Side chains at the interface of a minibinder and orotate phosphoribosyltransferase

The binder covers a mostly helical surface of orotate phosphoribosyltransferase from Nitrospirota, where nonpolar side chains lie among polar and charged ones. Much of this surface belongs to a helical stretch near the N terminus, with residues near the C terminus alongside. The binder is a 69-residue minibinder that meets it mainly through its second and third helices.

Target sequence: MVLTTYTMGGLVAEKNLSNRMLPLKVELANAFHETHSFKWDPATGFTLASGLKSPFYVDCRSLMAHPRSRRLVAHLAYESLREVEFDCLGGLEIGAISIATSISDFAFVAQPSRTWRTFVVRKQAKDHGLGKLIEGSFHAGDRAVVVDDVLTSGGSLLKAVAAARGAGLTVTHALVIVDRKEQDGRRKVEADGLTLVSLLTIDDLTRAQPSHQ

Starting binder sequence: MTKEELREEIKRRLKEAGLSPIAQQMVLDHLMGMWDDALAAGGVTEADLQEILRVLRSVEETRREIKAL

Backbone model:
């Protein structure tokens, strides 16, 4: 049992938020299947970039190649972040670029007074860039949300957070499309003082799989 | 209405909405969780049932909107 504070009006607000998000989460999970961006093979498994094996294959780059899927990601992310006070969002190249751009565009169309600017964290500083690791539109003291496609160990996400903080940004929230719930990533991210928003978890994608035995 | 009667009605409507089996199960788990939470809080009221059905309608409406795009 998860111990949740059910005080004052907080219980109703938490349930209302979860209920409000459900339709979009459902459509996004459906899109992962329609675009073949999720696979489950516990017998053979998949080798992750880390070299570790997993029964799951999650390809958010394939998902984000489809306009309908990009809109679903952006819409759900906007609804998840609309009560968070921040100025810009971004993350590690290359996966975060389309995510941050799609969310920024959606938010501007939905509420033009809310301008969420974007940035990109490079994997390596430019040779001639005077050590510049982060590019885009931001100012020191801006509040930032760091985004990524898939959370596994948290290493990529936390690398991007560190780069953003090094550029003078305040980072209290991170967002991922899928939390794989593997390699303790959520705990590591939350131990860094971040609130982690995940649009889906691996449990959402594995529901009712006809061949998972 | 019993829990099982509600479950079967939800399953019927989700199938009619044309959601994938995974999406159907996701909704079903969520809505039956709302029932279980209400029961744990002292029993399922008419207001609880109407809220469950309202959430179901919102899923159906969003599905129709997405299909229309």
């Amino acid at each position: 049992m998860v111990l949740t504070t059910y005080t004052m009006g907080g219980l109703v607000a938490e349930k209302n938020l979860s209920n409000r998000m459900l339709p979009l989460k459902v459509e996004l999970a459906n899109a992962f299947h329609e675009t073949h961006s999720f696979k489950w093979d516990p017998a053979t498994g998949f080798t992750l970039a880390s070299g570790l094996k997993s029964p799951f294959y999650v390809d958010c780059r394939s998902l984000m190649a489809h306009p309908r899927s990009r809109r679903l990601v952006a819409h759900l992310a906007y609804e998840s972040l609309r009560e968070v006070e921040f100025d810009c969002l971004g993350g590690l190249e290359i996966g975060a670029i389309s995510i941050a751009t799609s969310i920024s565009d959606f938010a501007f169309v939905a509420q033009p007074s809310r301008t969420w600017r974007t940035f990109v964290v490079r994997k390596q500083a430019k040779d001639h860039g005077l050590g510049k690791l982060i590019e885009g539109s931001f100012h020191a003291g801006d509040r930032a949300v760091v985004v990524d496609d898939v959370l596994t160990s948290g290493g990529s996400l936390l690398k991007a957070v560190a780069a953003a903080r090094g550029a003078g940004l305040t980072v209290t929230h991170a967002l991922v499309i899928v939390d794989r719930k593997e390699q303790d990533g959520r705990r590591k991210v939350e131990a860094d003082g971040l609130t982690l928003v995940s649009l889906l978890t691996i449990d959402d994608l594995t529901r009712a799989q006809p061949s998972h035995q | 209405m019993t829990k099982e009667e509600l479950r079967e009605e939800i399953k019927r409507r989700l199938k009619e909405a044309g959601l994938s089996p995974i999406a159907q199960q996701m909704v079903l788990d969520h809505l039956m969780g709302m029932w279980d939470d209400a029961l744990a809080a002292g029993g399922v009221t008419e207001a609880d049932l109407q809220e469950i059905l309202r959430v179901l309608r919102s899923v159906e409406e969003t599905r129709r909107e997405i299909k229309a795009l």

All structures and binding outcomes here are computed, and none is measured. Each variant is made from, and compared with, the best design so far, called the incumbent. Positions always refer to the binder.

Problem. How does predicted binding shift, if at all, with S to D at position 20?

Solution. It shifts downward, and the incumbent stays. In this loop, S hydrogen-bonds to target N30 through both backbone and side chain. D keeps the backbone bond and touches target H33, but loses the other bond. Its negative charge may suit this site poorly.

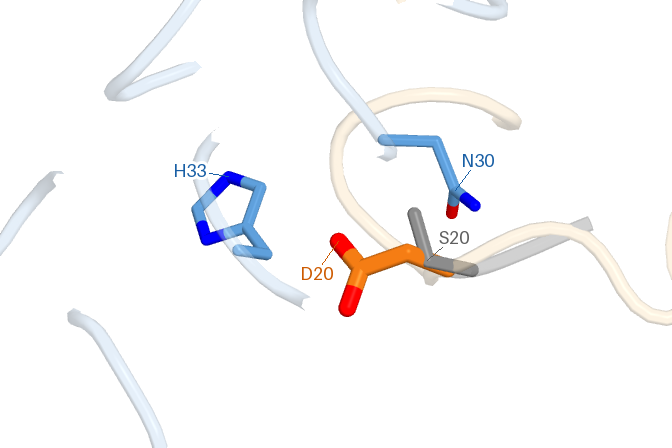
S to D at position 20 beside target N30 and H33, with the old side chain gray, the new one orange and target residues blue. Here and below, any dashes link polar atoms that lie close in one sampled model; the description keeps to bonds found in a majority of the models.

Problem. Is M to V at position 26 predicted to be deleterious to binding?

Solution. Yes, severely, so it is dropped. M reaches from helix 2 to target K25, V26, D204 and R207. The variant cannot be placed reliably on the target, so there are no new contacts to explain the loss.

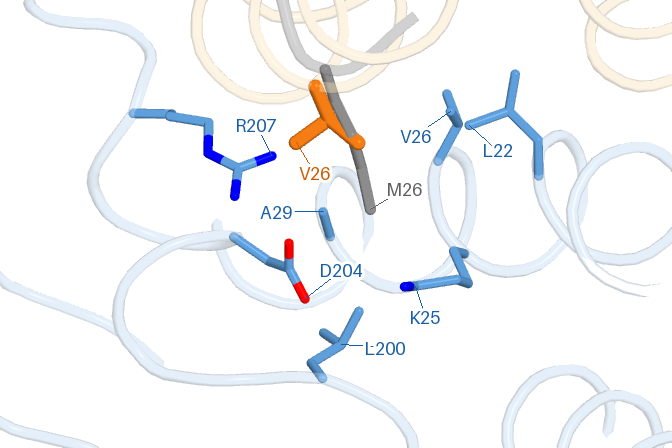
M to V at position 26, among target K25, V26, D204 and R207.

Problem. Is Q to M at position 25 enhancing, neutral or detrimental for modelled affinity?

Solution. Neutral, and Q stays. Q in helix 2 rests against target R207 and A208, whereas M only grazes them, suggesting that this packing contributes little.

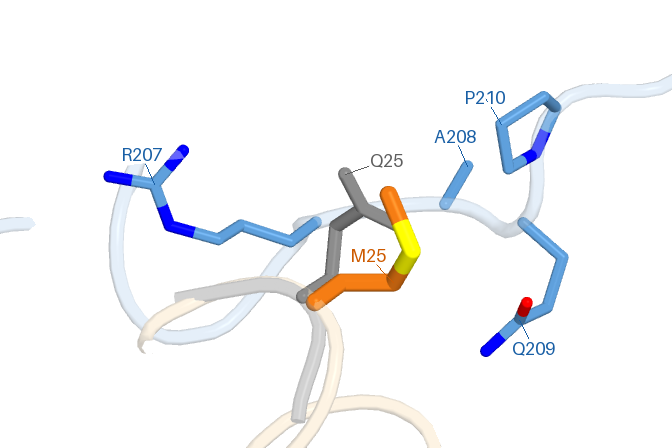
Q to M at position 25, near target R207 and A208.

Problem. Does D to P at position 29 represent an improvement in predicted binding?

Solution. No, a regression, and D stays. Its salt bridge to target R207 disappears, and P makes no lasting contact. P also lacks the backbone NH that helices use for hydrogen bonding, so it may disturb helix 2.

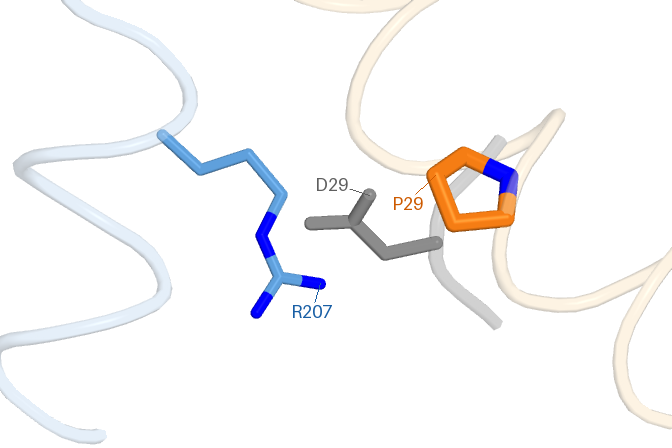
D to P at position 29, beside target R207.

Problem. In which direction does R to K at position 63 push computed binding?

Solution. Sharply downward, so R stays. Both side chains form a salt bridge from helix 3 to target E27, but elsewhere binder L19 loses target V26 and binder L69 loses its backbone hydrogen bond to target R68. The shorter K may reach its partner only by shifting the binder.

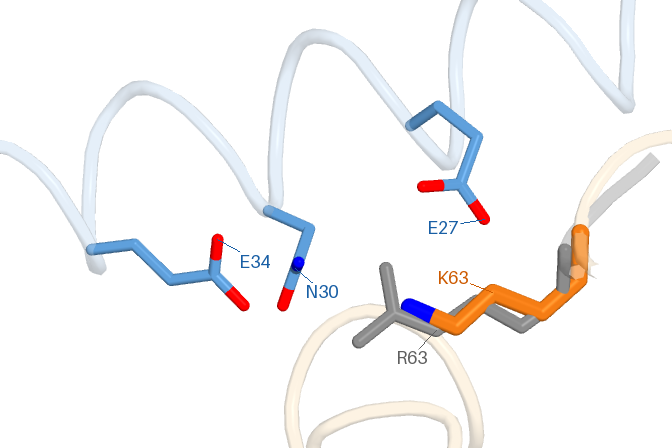
R to K at position 63, with target E27, N30 and E34.

Problem. How does predicted binding shift with M to Y at position 26 and H to E at position 30?

Solution. It shifts far downward, and neither is kept. Y adds target L22 and A29 to the contacts of M and hydrogen-bonds to target D204. In helix 2, H touches target S18 and L22 and hydrogen-bonds to N19; E retains only L22 and forms a salt bridge to target R207. Binder V59 also loses target L22. Crowding or the missing hydrogen bond could be responsible, but the pair does not separate them.

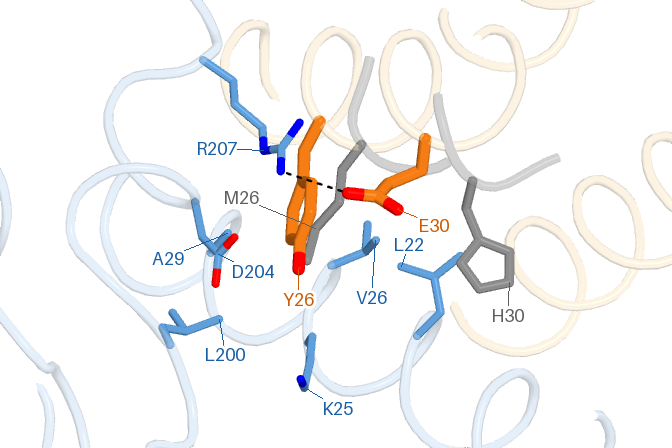
M to Y at position 26 and H to E at position 30, with target L22, K25, D204 and R207.

Problem. Is V to A at position 27 expected to be deleterious to binding?

Solution. No, it is predicted to be advantageous, and this variant becomes the incumbent. V in helix 2 presses on target V26, while A only brushes target L22 and V26. Binder A23 now reaches target N30, and binder M26 reaches target A29. The smaller side chain probably lets the helix settle closer.

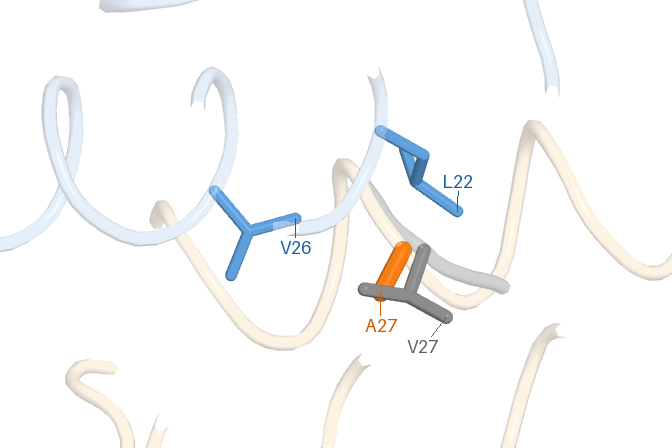
V to A at position 27, facing target L22 and V26.

Problem. Are S to F at position 20 and M to V at position 26 together enhancing, neutral or detrimental for modelled affinity?

Solution. Enhancing, and both join binder A27 in the new incumbent. F gives up the side-chain hydrogen bond to target N30, keeps the backbone bond, and lies against target N30, H33 and E34. V holds target K25, V26 and D204 but releases A29, which binder A23 picks up. Binder V59 gains target V26. Neither substitution can be credited alone from this comparison.

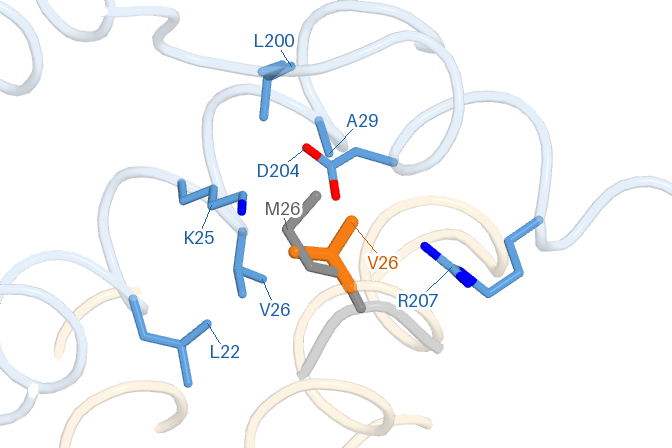
M to V at position 26, with target K25, V26, A29 and D204.

Problem. Does H to Y at position 30 with R to H at position 63 improve predicted binding?

Solution. No, it is about the same, and neither is kept. Y preserves the contacts with target S18, N19 and L22, adding a hydrogen bond to the N19 backbone. H replaces the salt bridge to target E27 with hydrogen bonds and packing. Target N19 gains a bond from binder E51 and loses binder M34. Keeping the same partners may be enough, or opposing effects may cancel.

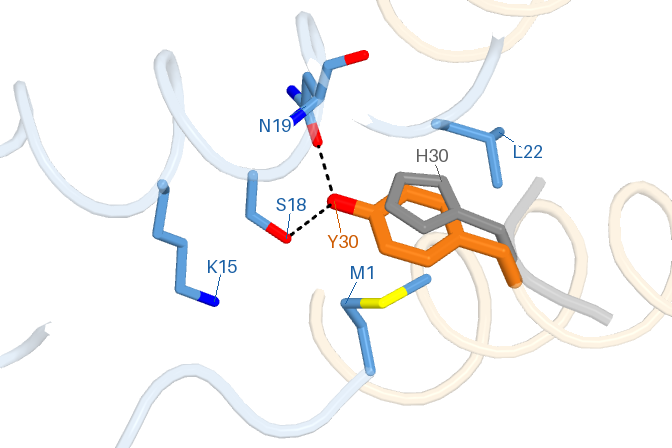
H to Y at position 30, near target S18, N19 and L22.

Problem. In which direction does F to S at position 20 push computed binding?

Solution. Essentially nowhere, so F remains. S restores the side-chain hydrogen bond to target N30 and still touches H33, but loses E34. Since F is dispensable, V at position 26 probably supplies most of the earlier gain. That same substitution does badly in the starting design, so its value appears to depend on A at position 27.

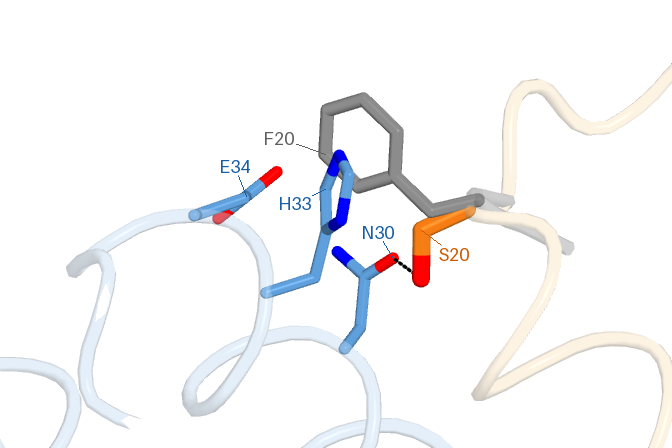
F to S at position 20, with target N30, H33 and E34.

Problem. How does predicted binding shift with D to A at position 29 and L to F at position 69?

Solution. It doesn't shift appreciably, and the incumbent stays. A touches target R207 without the salt bridge, while the terminal F keeps the backbone hydrogen bond to target R68, which needs no particular side chain.

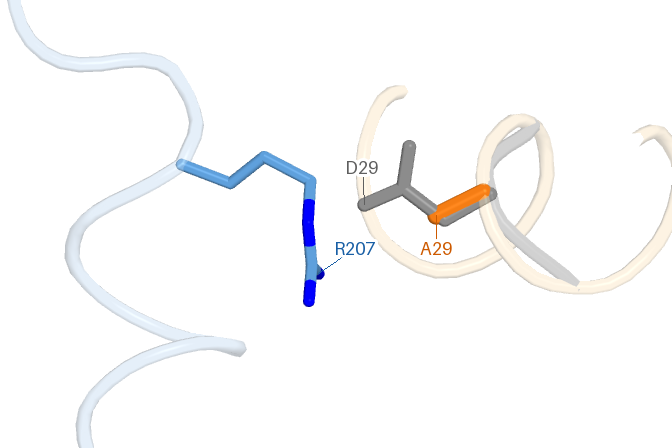
D to A at position 29, beside target R207.

Problem. Is D to W at position 29 deleterious to modelled binding?

Solution. No, it is neutral, and D stays. W also lies against target R207 without a salt bridge. The bridge therefore seems optional, which points to helix disruption as the likelier trouble with P.

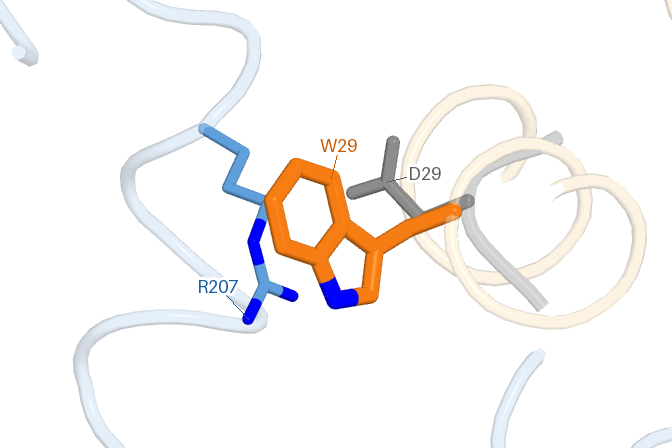
D to W at position 29, beside target R207.

Problem. Is V to F at position 59 enhancing, neutral or detrimental for predicted affinity?

Solution. Strongly detrimental, so V stays. From helix 3, V fits against target L22, P23 and V26, and F loses the last of these. Despite some new contacts elsewhere, binder I22 loses target F38, and binder A23 loses target V26 and A29. The ring probably wedges the binder away from this nonpolar patch.

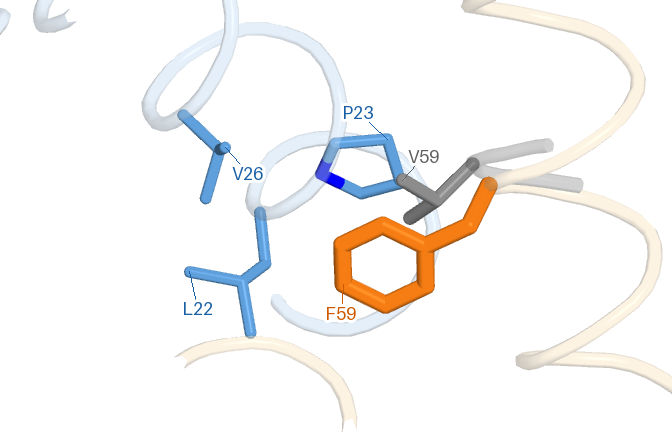
V to F at position 59, facing target L22, P23 and V26.

Problem. Does T to L at position 62 represent an improvement in computed binding?

Solution. No, it is neither clearly better nor worse, and T stays. T in helix 3 touches target P23, and L extends to L24 and E27 as well. Binder V55 gains target L22, but binder L69 loses its bond to target R68, perhaps offsetting the added packing.

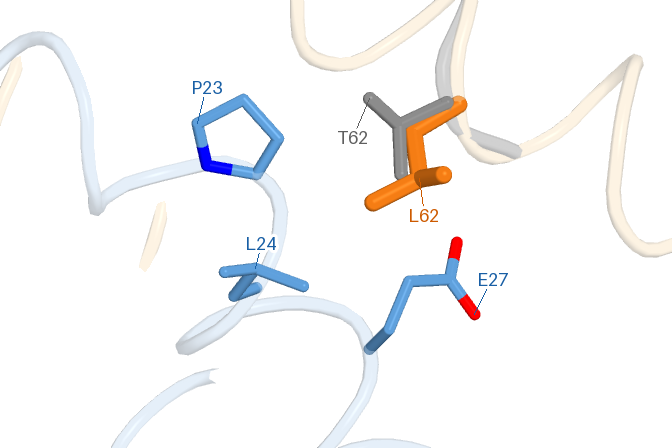
T to L at position 62, with target P23, L24 and E27.

Problem. In which direction do P to I at position 21 and H to M at position 30 push predicted binding?

Solution. Steeply downward, and both are dropped. Early in helix 2, I rests on target A208, which P only skims. M keeps target L22 and gains K25, but loses S18 and the hydrogen bond to N19. Although other contacts form, binder V26 loses target K25, and binder V59 loses target L22 and V26. Losing a polar anchor at position 30 is a plausible cause, but neither substitution is isolated.

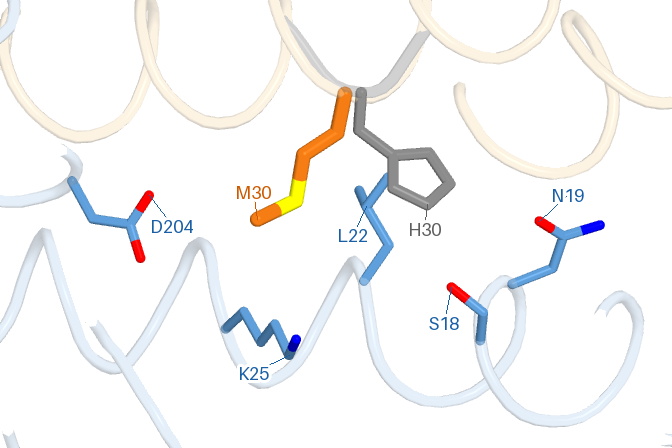
H to M at position 30, among target S18, N19, L22 and K25.

Problem. How does modelled binding shift with F to E at position 20 and A to R at position 23?

Solution. It shifts far downward, and the incumbent stays. No reliable bound structure emerges, so any explanation is tentative. A in helix 2 sits against target V26, A29 and N30, where R may not fit, and E puts a negative charge where F touches target E34.

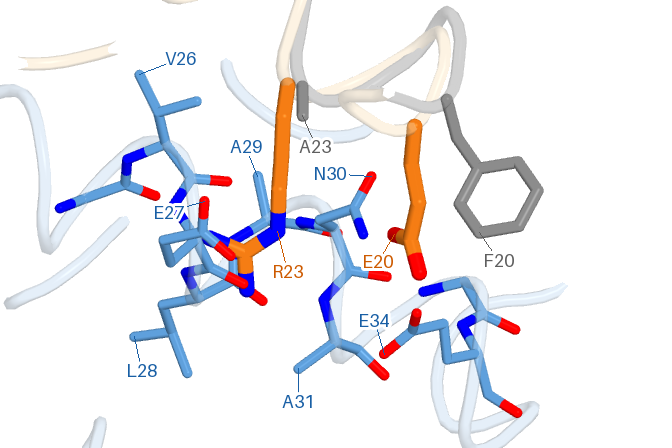
A to R at position 23 and F to E at position 20, laid onto the earlier design's pose near target V26, A29, N30 and E34.

The best design overall carries S to F at position 20, M to V at position 26 and V to A at position 27. It ranks far above the start in predicted binding, and its interface is modelled with confidence.

Final binder sequence: MTKEELREEIKRRLKEAGLFPIAQQVALDHLMGMWDDALAAGGVTEADLQEILRVLRSVEETRREIKAL

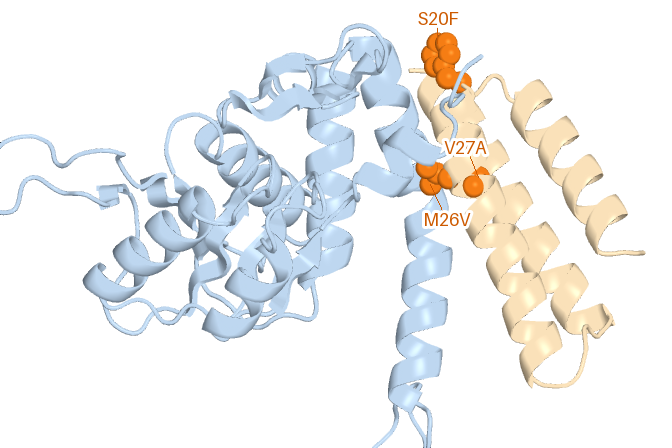
The whole final complex, with the target pale blue, the binder pale orange and side chains that differ from the start as orange spheres.

The predictions favor compact nonpolar side chains over target L22, P23, V26 and A29: A at positions 23 and 27, V at position 59, and V at position 26 provided position 27 is A. Around this core, they favor a hydrogen-bonding ring at position 30 for target N19, and R at position 63 for target E27. Y at position 30 with H at position 63 is tolerated as a pair. Position 20 holds target N30 through its backbone and accepts F or S, while positions 25, 29, 62 and 69 allow some variety.

The predictions disfavor a bulky ring at position 59, P at position 29, K at position 63 and negative charge at position 20. On the weaker evidence of paired substitutions, they also argue against large side chains at positions 23 and 26, and against replacements at position 30 that give up the hydrogen bond to target N19.